# Antibody Fv variants against a stress-response A/B barrel protein

The site on this stress-response A/B barrel domain-containing protein poses a problem of mixed chemistry. Its largely helical surface sets nonpolar side chains among acidic and basic ones, so a binder must cover the former while accommodating charges of both signs. Nothing here has been assayed: all structures and effects on binding are computational predictions.

Target sequence: MIRHFVFVKFKDSLSDADVAEMVRLFARMADEIDEVAAFEYGPNNSTEGLTKGLEHCFNLTFATVADRDAYLPHPKHEAFKDVFVPTIADVMVFDYEVAE

Starting Fv: VH: QVQLVQSGAEVKKPGSSVKVSCKASGGSFTVVTISWVRQAPGQGLEYLGWILVLASVTKYNEKFKGRVTITADKSTSTAYMELSSLRSEDTAVYYCARKDLPKRGEYEGKYYWGQGTMVTVSS VL: DVVMTQSPLSLPVTLGQPASISCRSSQSIVNRDGFTKLYWFQQRPGQSPRRLIYKVSNRDSGVPDRFSGSGSGTDFTLKISRVEAEDVGVYYCMQSLNFKYTFGQGTKLEIK

Folding the sequences together gives this model.
């Protein structure tokens, strides 16, 4: 089982409503791709002053490494990125395998 | 069915500006990319820039940066391209083109073109 | 910038015969996800362009199966298996890597 985390800073030009729409579209993209086993989103609520401006977290779960690797070149993922990537100022991706 | 209807032909003097409109009907006008492309008489296609209507994110061809402004108005489902400091070399047909997100069951978004707007710059 | 070079620029074809149009990019147009951002457009006389092929080889909705795209790396081809009268027009390849679009010069297809 693979956890795929995408931590995002959106461009300052996006309103809260714009961000909410991007979150909804990300969730829709995840729902439309069979290889994605689970989707989760949350705004960063850490109070430690260590967020590095990455205020949005998207988490995808894949049953296998093969599912994650099939997701990356998926046509639905590519189509979503055509509208998503222009809206982001910074991103960090972190993947790990879940024990047990 | 999505249709793109552009504003009418224009004749302009050198040094002036032109603003071409592109009105969309059908479908949602939020998560779409509107591109602007021109074609000088007898010549090929040349890209000017685009706008992602959601959040008004733009990208311009560097050749036109500083002279081109692309905007959109969600309330009227209309995109605009304004070209300033016009020269005779800017005489062309100007097209808008729209790309949508794929619908469920599709792998690529639909792609639509306006009818074109002739802009003539005459000294 | 990525330069797209088409050949031939003029293509007279006998009705019912095959046609082949070449497009070459000055550098790789493969994005981080492994997609080759290469598209083909048709512009019939007096009309707006329309997309025929997306991502090298995928026909757009309503495009006849006599049109096919192929290629890899920097070399790409649009083929028409049997040219029909309605196929007259100018054909453009386009790349869209990094949200920047560049077109080839166009290939004018005519019936002999």
């Amino acid at each position: 089982m693979i956890r795929h985390f995408v931590f995002v800073k959106f461009k300052d030009s996006l309103s809260d409503a714009d961000v909410a729409e991007m979150v909804r579209l990300f969730a829709r993209m995840a729902d439309e791709i069979d290889e994605v086993a689970a989707f989760e989103y949350g705004p960063n609520n850490s109070t430690e002053g260590l967020t590095k401006g990455l205020e949005h977290c998207f988490n995808l779960t894949f049953a296998t490494v093969a599912d994650r690797d099939a997701y990356l070149p998926h046509p639905k993922h590519e189509a979503f990125k055509d509208v998503f990537v222009p809206t982001i100022a910074d991103v960090m991706v972190f993947d790990y395998e879940v024990a047990e | 069915q999505v249709q793109l209807v552009q504003s009418g032909a224009e004749v302009k003097k050198p040094g002036s500006s032109v603003k071409v409109s592109c009105k969309a009907s059908g479908g949602s006008f939020t998560v779409v990319t509107i591109s602007w492309v021109r074609q000088a008489p007898g010549q090929g296609l040349e890209y000017l820039g685009w706008i992602l209507v959601l959040a008004s994110v733009t990208k311009y061809n560097e050749k036109f940066k500083g002279r081109v402004t692309i905007t959109a108005d969600k309330s009227t489902s209309t995109a605009y391209m304004e070209l300033s400091s016009l020269r005779s070399e800017d005489t062309a047909v100007y097209y808008c083109a729209r790309k949508d997100l794929p619908k469920r069951g599709e792998y690529e978004g639909k792609y639509y073109w306006g009818q074109g707007t002739m802009v003539t710059v005459s000294s | 910038d990525v330069v797209m070079t088409q050949s031939p620029l003029s293509l007279p074809v006998t009705l019912g015969q095959p046609a082949s149009i070449s497009c070459r990019s000055s550098q790789s147009i493969v994005n981080r996800d492994g997609f080759t951002k290469l598209y083909w457009f048709q512009q019939r006389p007096g009309q707006s362009p329309r997309r025929l092929i997306y991502k090298v080889s995928n026909r757009d909705s309503g495009v006849p199966d006599r049109f096919s795209g192929s290629g890899s790396g920097t070399d790409f081809t649009l083929k028409i298996s049997r040219v029909e009268a309605e196929d007259v027009g100018v054909y453009y390849c386009m790349q869209s890597l990094n949200f920047k679009y560049t077109f080839g010069q166009g290939t004018k297809l005519e019936i002999k």

Binder residues are marked HC (heavy chain) or LC (light chain), and numbering is sequential along each chain rather than by an antibody scheme. Each variant makes one substitution in the working design, the best-ranked sequence so far, and is compared with it.

## HC Glu106Trp

HC Glu106, in CDR-H3, makes a backbone hydrogen bond to target Lys76. The predicted binding call for Glu106Trp is a large loss. The tryptophan lies against target Leu25, Arg28, Met29, Lys76, Ala79 and Phe80, with a backbone hydrogen bond to Glu32. However, HC Leu101 leaves target Leu25, and HC Arg104 loses its salt bridge to target Asp31, suggesting that the bulky ring fits only by disturbing the loop.

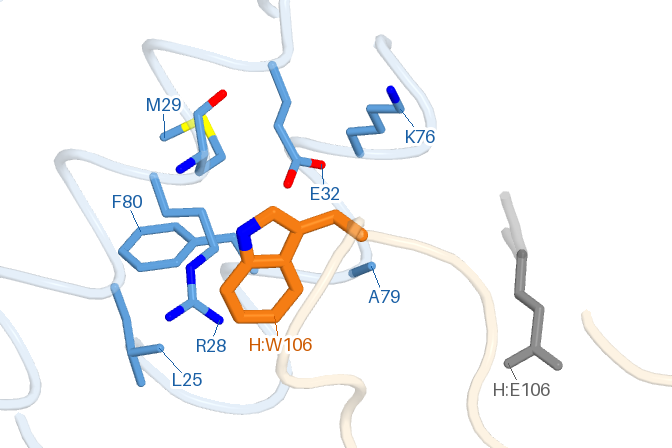
HC Glu106Trp near target Leu25, Arg28 and Lys76, with the old binder laid onto the new pose, the old side chain gray, the new one orange and target residues blue. Each close-up shows one of several predicted models, with close polar atoms joined by dashes; some don't hold up in repeat predictions, and the text doesn't count them.

## HC Leu52Gln

HC Leu52, in CDR-H2, rests on target Val83. After Leu52Gln, the predicted affinity is lower. Glutamine hydrogen-bonds to the backbone of that valine, but a polar bond probably repays too little of the lost nonpolar packing.

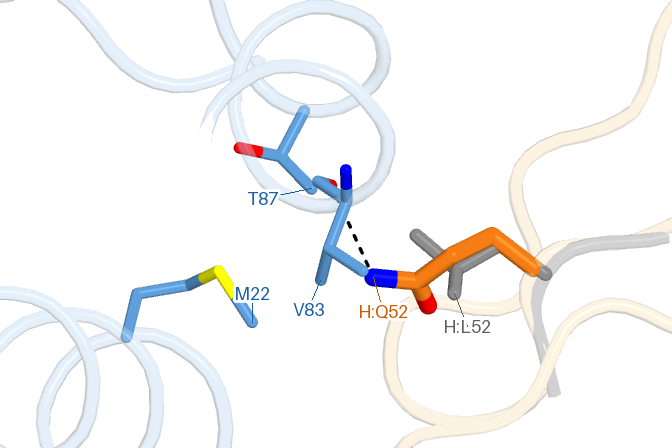
HC Leu52Gln with target Met22, Val83 and Thr87.

## HC Ala55Asp

HC Ala55, in CDR-H2, touches target Leu14 and Asp18. Introduced into the binder, Ala55Asp gives a predicted affinity that is severely compromised. No reliable bound structure emerges, so contacts cannot explain the result. A larger, negative side chain plausibly suits neither the leucine nor the acid it would face.

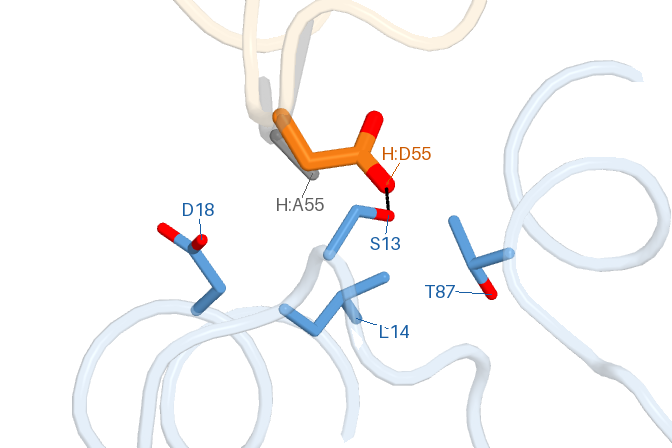
HC Ala55Asp with target Ser13, Leu14 and Asp18.

## HC Thr30Tyr

HC Thr30, in CDR-H1, has no consistent contact with the target. The computed binding call for Thr30Tyr is a large gain, and this variant becomes the working design. Tyrosine hydrogen-bonds to target Asp18 and lies against Glu21. HC Val31 also gains contact with target Glu21, and HC Leu54 with target Leu14.

The longer side chain apparently reaches surface that threonine leaves unused. That seems to outweigh changes elsewhere: HC Glu106 loses its backbone bond to target Lys76, and HC Glu108 approaches the like-charged target Asp82.

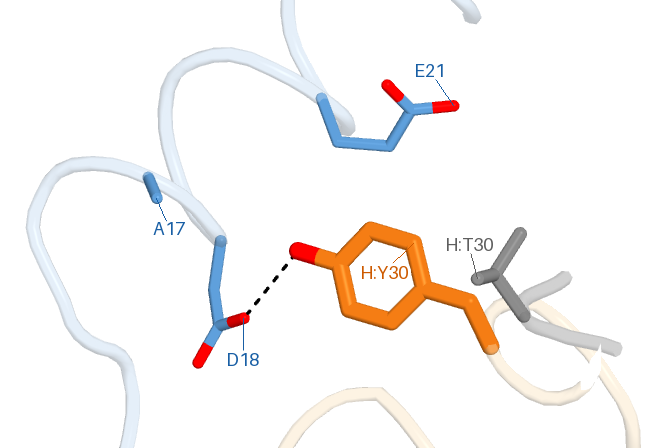
HC Thr30Tyr with target Ala17, Asp18 and Glu21.

## HC Leu54Asn

HC Leu54, in CDR-H2, now sits among target Leu14, Asp18, Glu21 and Met22. After Leu54Asn, the modelled affinity is much lower. Asparagine only grazes the last three, and its polar amide is probably a poor replacement for the hydrocarbon that fills this space.

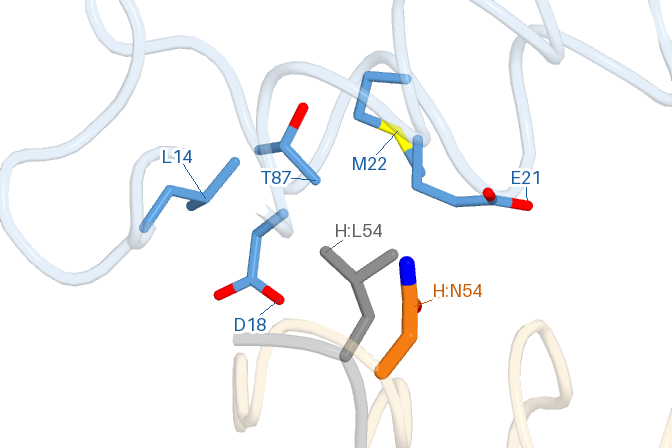
HC Leu54Asn with target Leu14, Asp18, Glu21 and Met22.

## HC Tyr30Arg

HC Tyr30 engages target Asp18 and Glu21, both acidic. Tyr30Arg gives an expected affinity that is compromised. Arginine forms a salt bridge with target Glu21 but comes close to Arg24. The bond to target Asp18 disappears, as does the contact of HC Leu54 with target Leu14. Repulsion and lost contacts likely cost more than the charge pair returns.

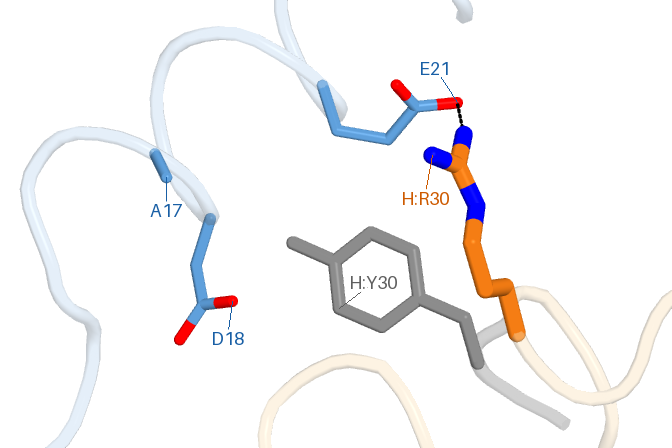
HC Tyr30Arg with target Ala17, Asp18 and Glu21.

## LC Asp33Ile

LC Asp33, in CDR-L1, forms a salt bridge with target Lys81 while lying near the like-charged Glu78. The predicted binding call for Asp33Ile is a loss. Isoleucine rests against target Glu78 and removes both repulsion and attraction, which suggests that the attraction matters more.

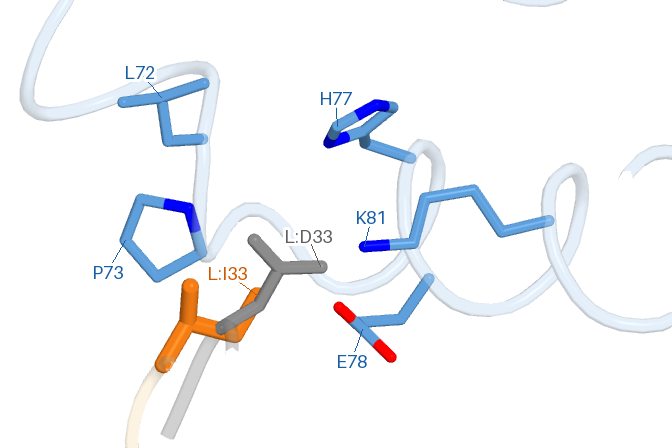
LC Asp33Ile with target Glu78 and Lys81.

## HC Leu54Tyr

This substitution puts an aromatic ring where HC Leu54 meets target Leu14, Asp18, Glu21 and Met22. After Leu54Tyr, the computed affinity is far lower. Tyrosine keeps only Met22 of these partners and hydrogen-bonds to the backbone of target Val83. The long, flat side chain seems unable to reproduce the fit of branched leucine.

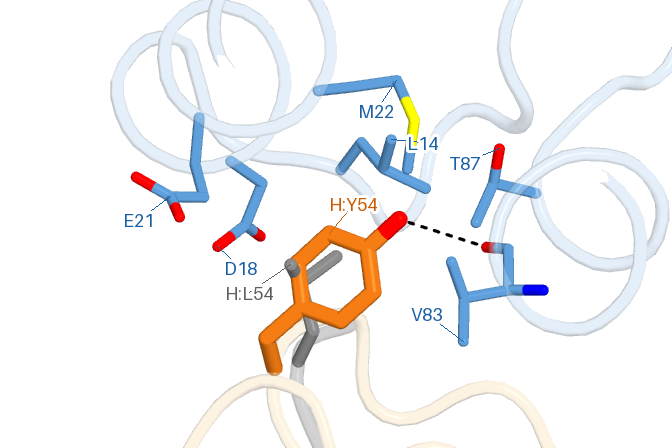
HC Leu54Tyr with target Leu14, Met22 and Val83.

## HC Leu54Trp

Here the largest aromatic side chain replaces HC Leu54 at the same target patch. Leu54Trp gives a predicted affinity that is heavily compromised. Tryptophan touches target Asp18, Glu21, Met22 and Thr87 but not Leu14, and HC Val31 loses contact with target Glu21. Together, the substitutions here imply that size and shape matter as well as hydrophobicity.

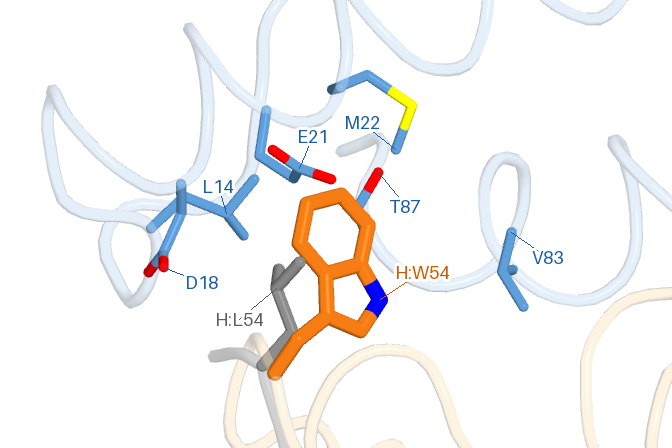
HC Leu54Trp with target Asp18, Glu21, Met22 and Thr87.

## HC Tyr107Asp

HC Tyr107, in CDR-H3, leans on target Pro75 and Lys76. The modelled binding call for Tyr107Asp is essentially no change, and the working design keeps tyrosine. Aspartate still touches target Pro75 and forms a salt bridge with Lys76, while HC Arg104 nears target Arg28. The new attraction may offset that repulsion and the missing ring.

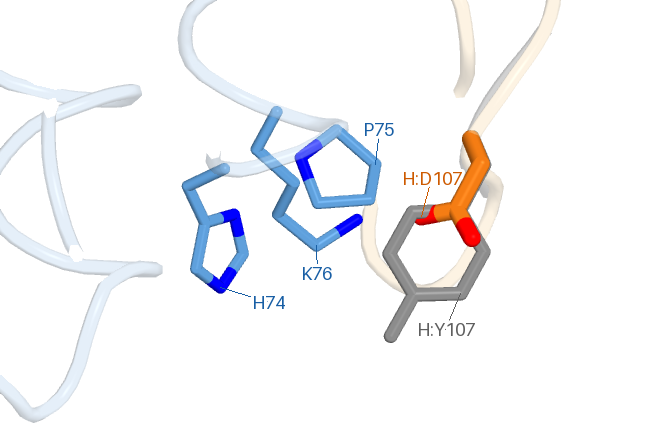
HC Tyr107Asp with target His74, Pro75 and Lys76.

## LC Lys37Tyr

LC Lys37, in CDR-L1, forms salt bridges with target Glu78 and Asp82. After Lys37Tyr, the expected affinity is lower. Tyrosine hydrogen-bonds to target Glu78, while LC Asn31 loses its own bond to that residue. A neutral hydroxyl probably cannot stand in for a positive charge between these acids.

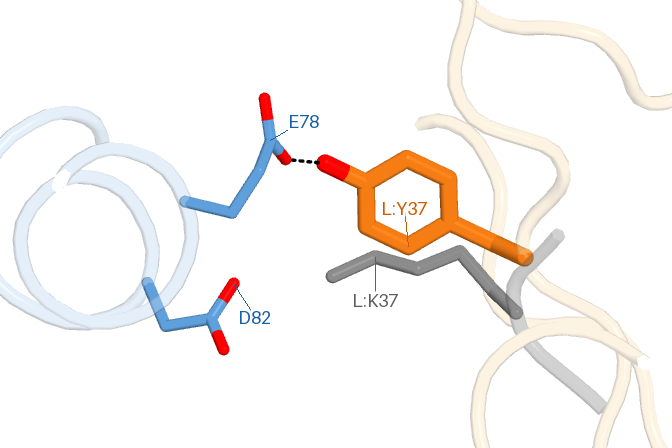
LC Lys37Tyr with target Glu78 and Asp82.

## LC Phe35Trp

LC Phe35, in CDR-L1, covers target Pro73, Pro75 and Glu78. Introduced into the binder, Phe35Trp gives a computed affinity that is roughly conserved, and it is not carried forward. Tryptophan keeps these contacts and adds a hydrogen bond to the backbone of target Pro73. Either ring seems adequate, perhaps because the extra bond merely replaces one to water.

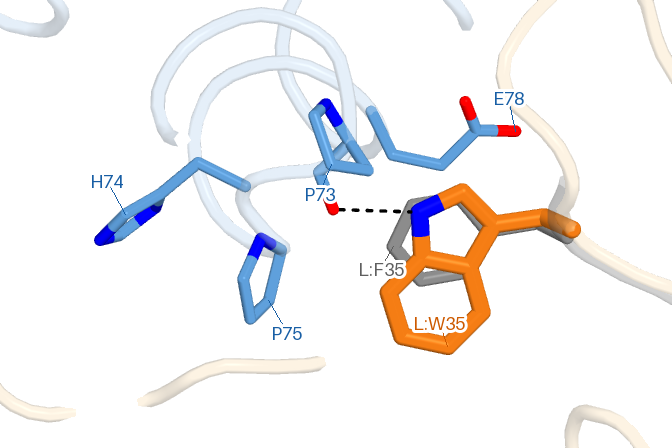
LC Phe35Trp with target Pro73, Pro75 and Glu78.

## HC Tyr107Met

Methionine replaces the HC Tyr107 ring that lies against target Pro75 and Lys76. The predicted binding call for Tyr107Met is little or no change, so tyrosine stays. The flexible side chain touches the same residues, suggesting that this contact does not depend on aromaticity.

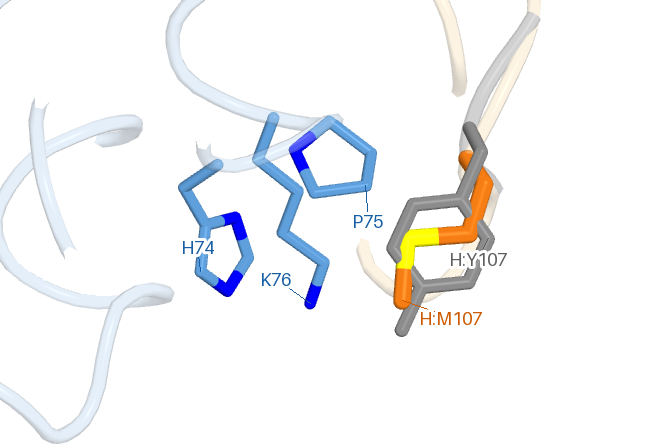
HC Tyr107Met with target His74, Pro75 and Lys76.

## LC Asp33Glu

This substitution lengthens LC Asp33, the acid paired with target Lys81 and close to Glu78. After Asp33Glu, the modelled affinity is about the same, and aspartate is retained. Glutamate preserves both charge interactions and also touches target Leu72. Beside the isoleucine variant, this points to charge being more important than length.

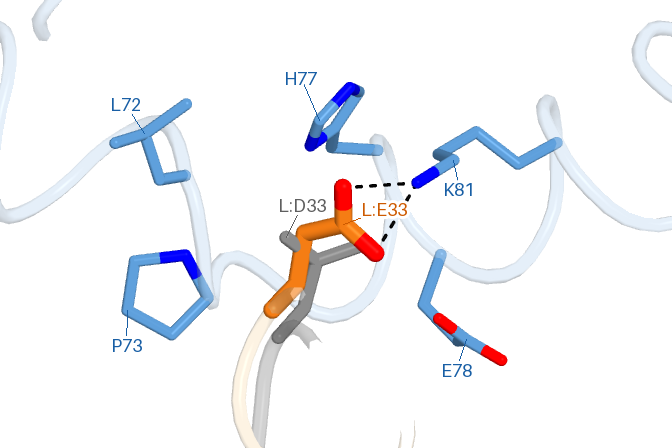
LC Asp33Glu with target Leu72, Glu78 and Lys81.

## LC Phe99Arg

LC Phe99, in CDR-L3, lies across target Asp82, Val85 and Pro86. Phe99Arg gives a predicted affinity that is compromised. Arginine forms a salt bridge with target Asp82, hydrogen-bonds to the Lys81 backbone and still touches Val85, but leaves Pro86. Ring packing against the proline is probably worth more than these polar additions.

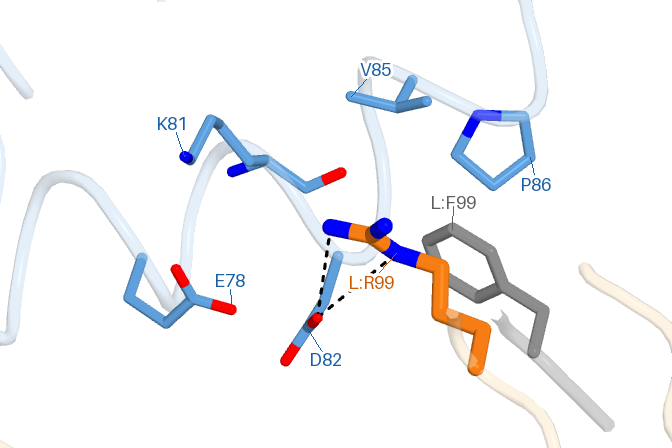
LC Phe99Arg with target Lys81, Asp82, Val85 and Pro86.

## HC Leu52Tyr

Tyrosine brings more bulk to the spot where HC Leu52 touches target Val83. The computed binding call for Leu52Tyr is a loss. The new side chain contacts target Val83, Pro86 and Thr87 and hydrogen-bonds to the Val83 backbone. Although backbone bonds appear elsewhere, HC Trp50 and HC Val57 both lose target Pro86, and HC Arg104 loses a salt bridge to target Glu32. The ring likely displaces useful neighbours.

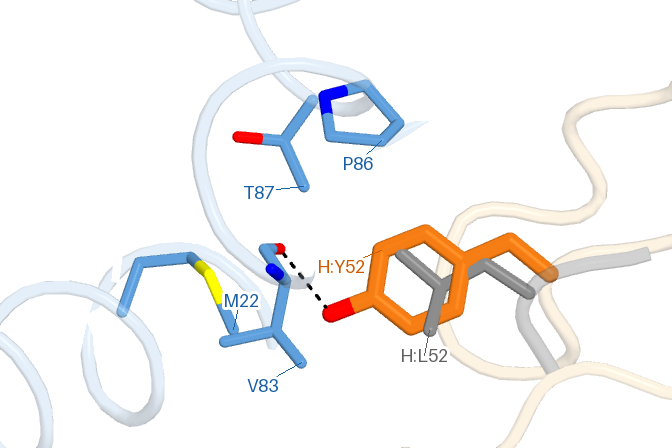
HC Leu52Tyr with target Val83, Pro86 and Thr87.

## HC Ala55Gly

Glycine removes the methyl group of HC Ala55, which touches target Leu14 in the working design. After Ala55Gly, the predicted affinity is higher, and the substitution is carried forward. Glycine exchanges that contact for a backbone hydrogen bond to target Ser13. Its small size and flexibility may let the loop settle closer, consistent with the poor result for aspartate.

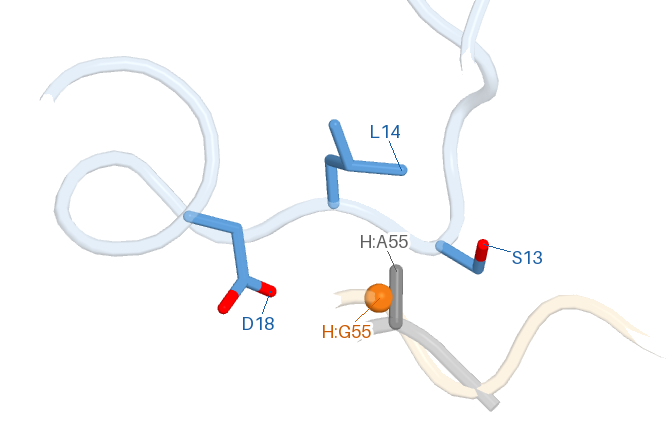
HC Ala55Gly with target Ser13, Leu14 and Asp18.

## HC Thr30Tyr with HC Ala55Gly

The best design overall combines HC Thr30Tyr and HC Ala55Gly. Its predicted binding is far better than that of the start, and its interface is modelled with confidence.

Final Fv: VH: QVQLVQSGAEVKKPGSSVKVSCKASGGSFYVVTISWVRQAPGQGLEYLGWILVLGSVTKYNEKFKGRVTITADKSTSTAYMELSSLRSEDTAVYYCARKDLPKRGEYEGKYYWGQGTMVTVSS VL: DVVMTQSPLSLPVTLGQPASISCRSSQSIVNRDGFTKLYWFQQRPGQSPRRLIYKVSNRDSGVPDRFSGSGSGTDFTLKISRVEAEDVGVYYCMQSLNFKYTFGQGTKLEIK

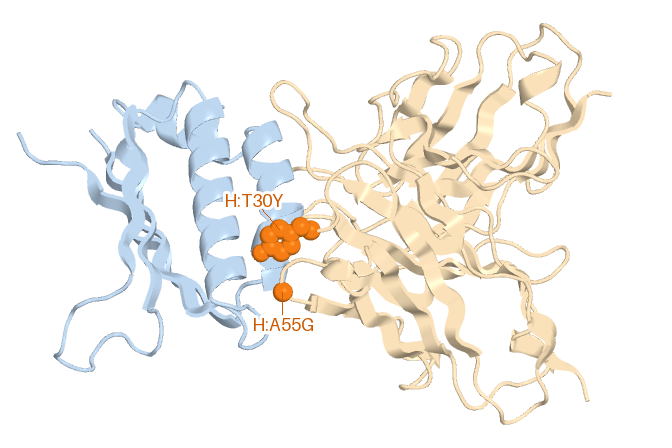
The whole final complex, with the target pale blue, the binder pale orange and the substitutions HC Thr30Tyr and HC Ala55Gly as orange spheres.

## What the predictions favor

Around target Ser13 to Met22, the predictions favor a close fit: tyrosine at HC 30 to reach target Asp18 and Glu21, leucine at HC 54, and glycine at HC 55. Asparagine or large rings at HC 54, and aspartate at HC 55, bring large predicted losses.

Around target Val83 and Pro86, they favor nonpolar packing from leucine at HC 52 and phenylalanine at LC 99. The neighbouring charges are best met by lysine at LC 37, facing target Glu78 and Asp82, and by either acid at LC 33, facing target Lys81. LC 35 accepts either ring tried, and HC 107 tolerates varied chemistry. HC Trp50, HC Lys99, HC Leu101 and HC Arg104 also contact the target, but no variant tests their preferences.

The main things to avoid are bulk that disturbs existing contacts, such as tryptophan at HC 106 or tyrosine at HC 52, and giving up well-fitted packing for a new side-chain hydrogen bond or salt bridge at HC 30, HC 52, HC 54 or LC 99.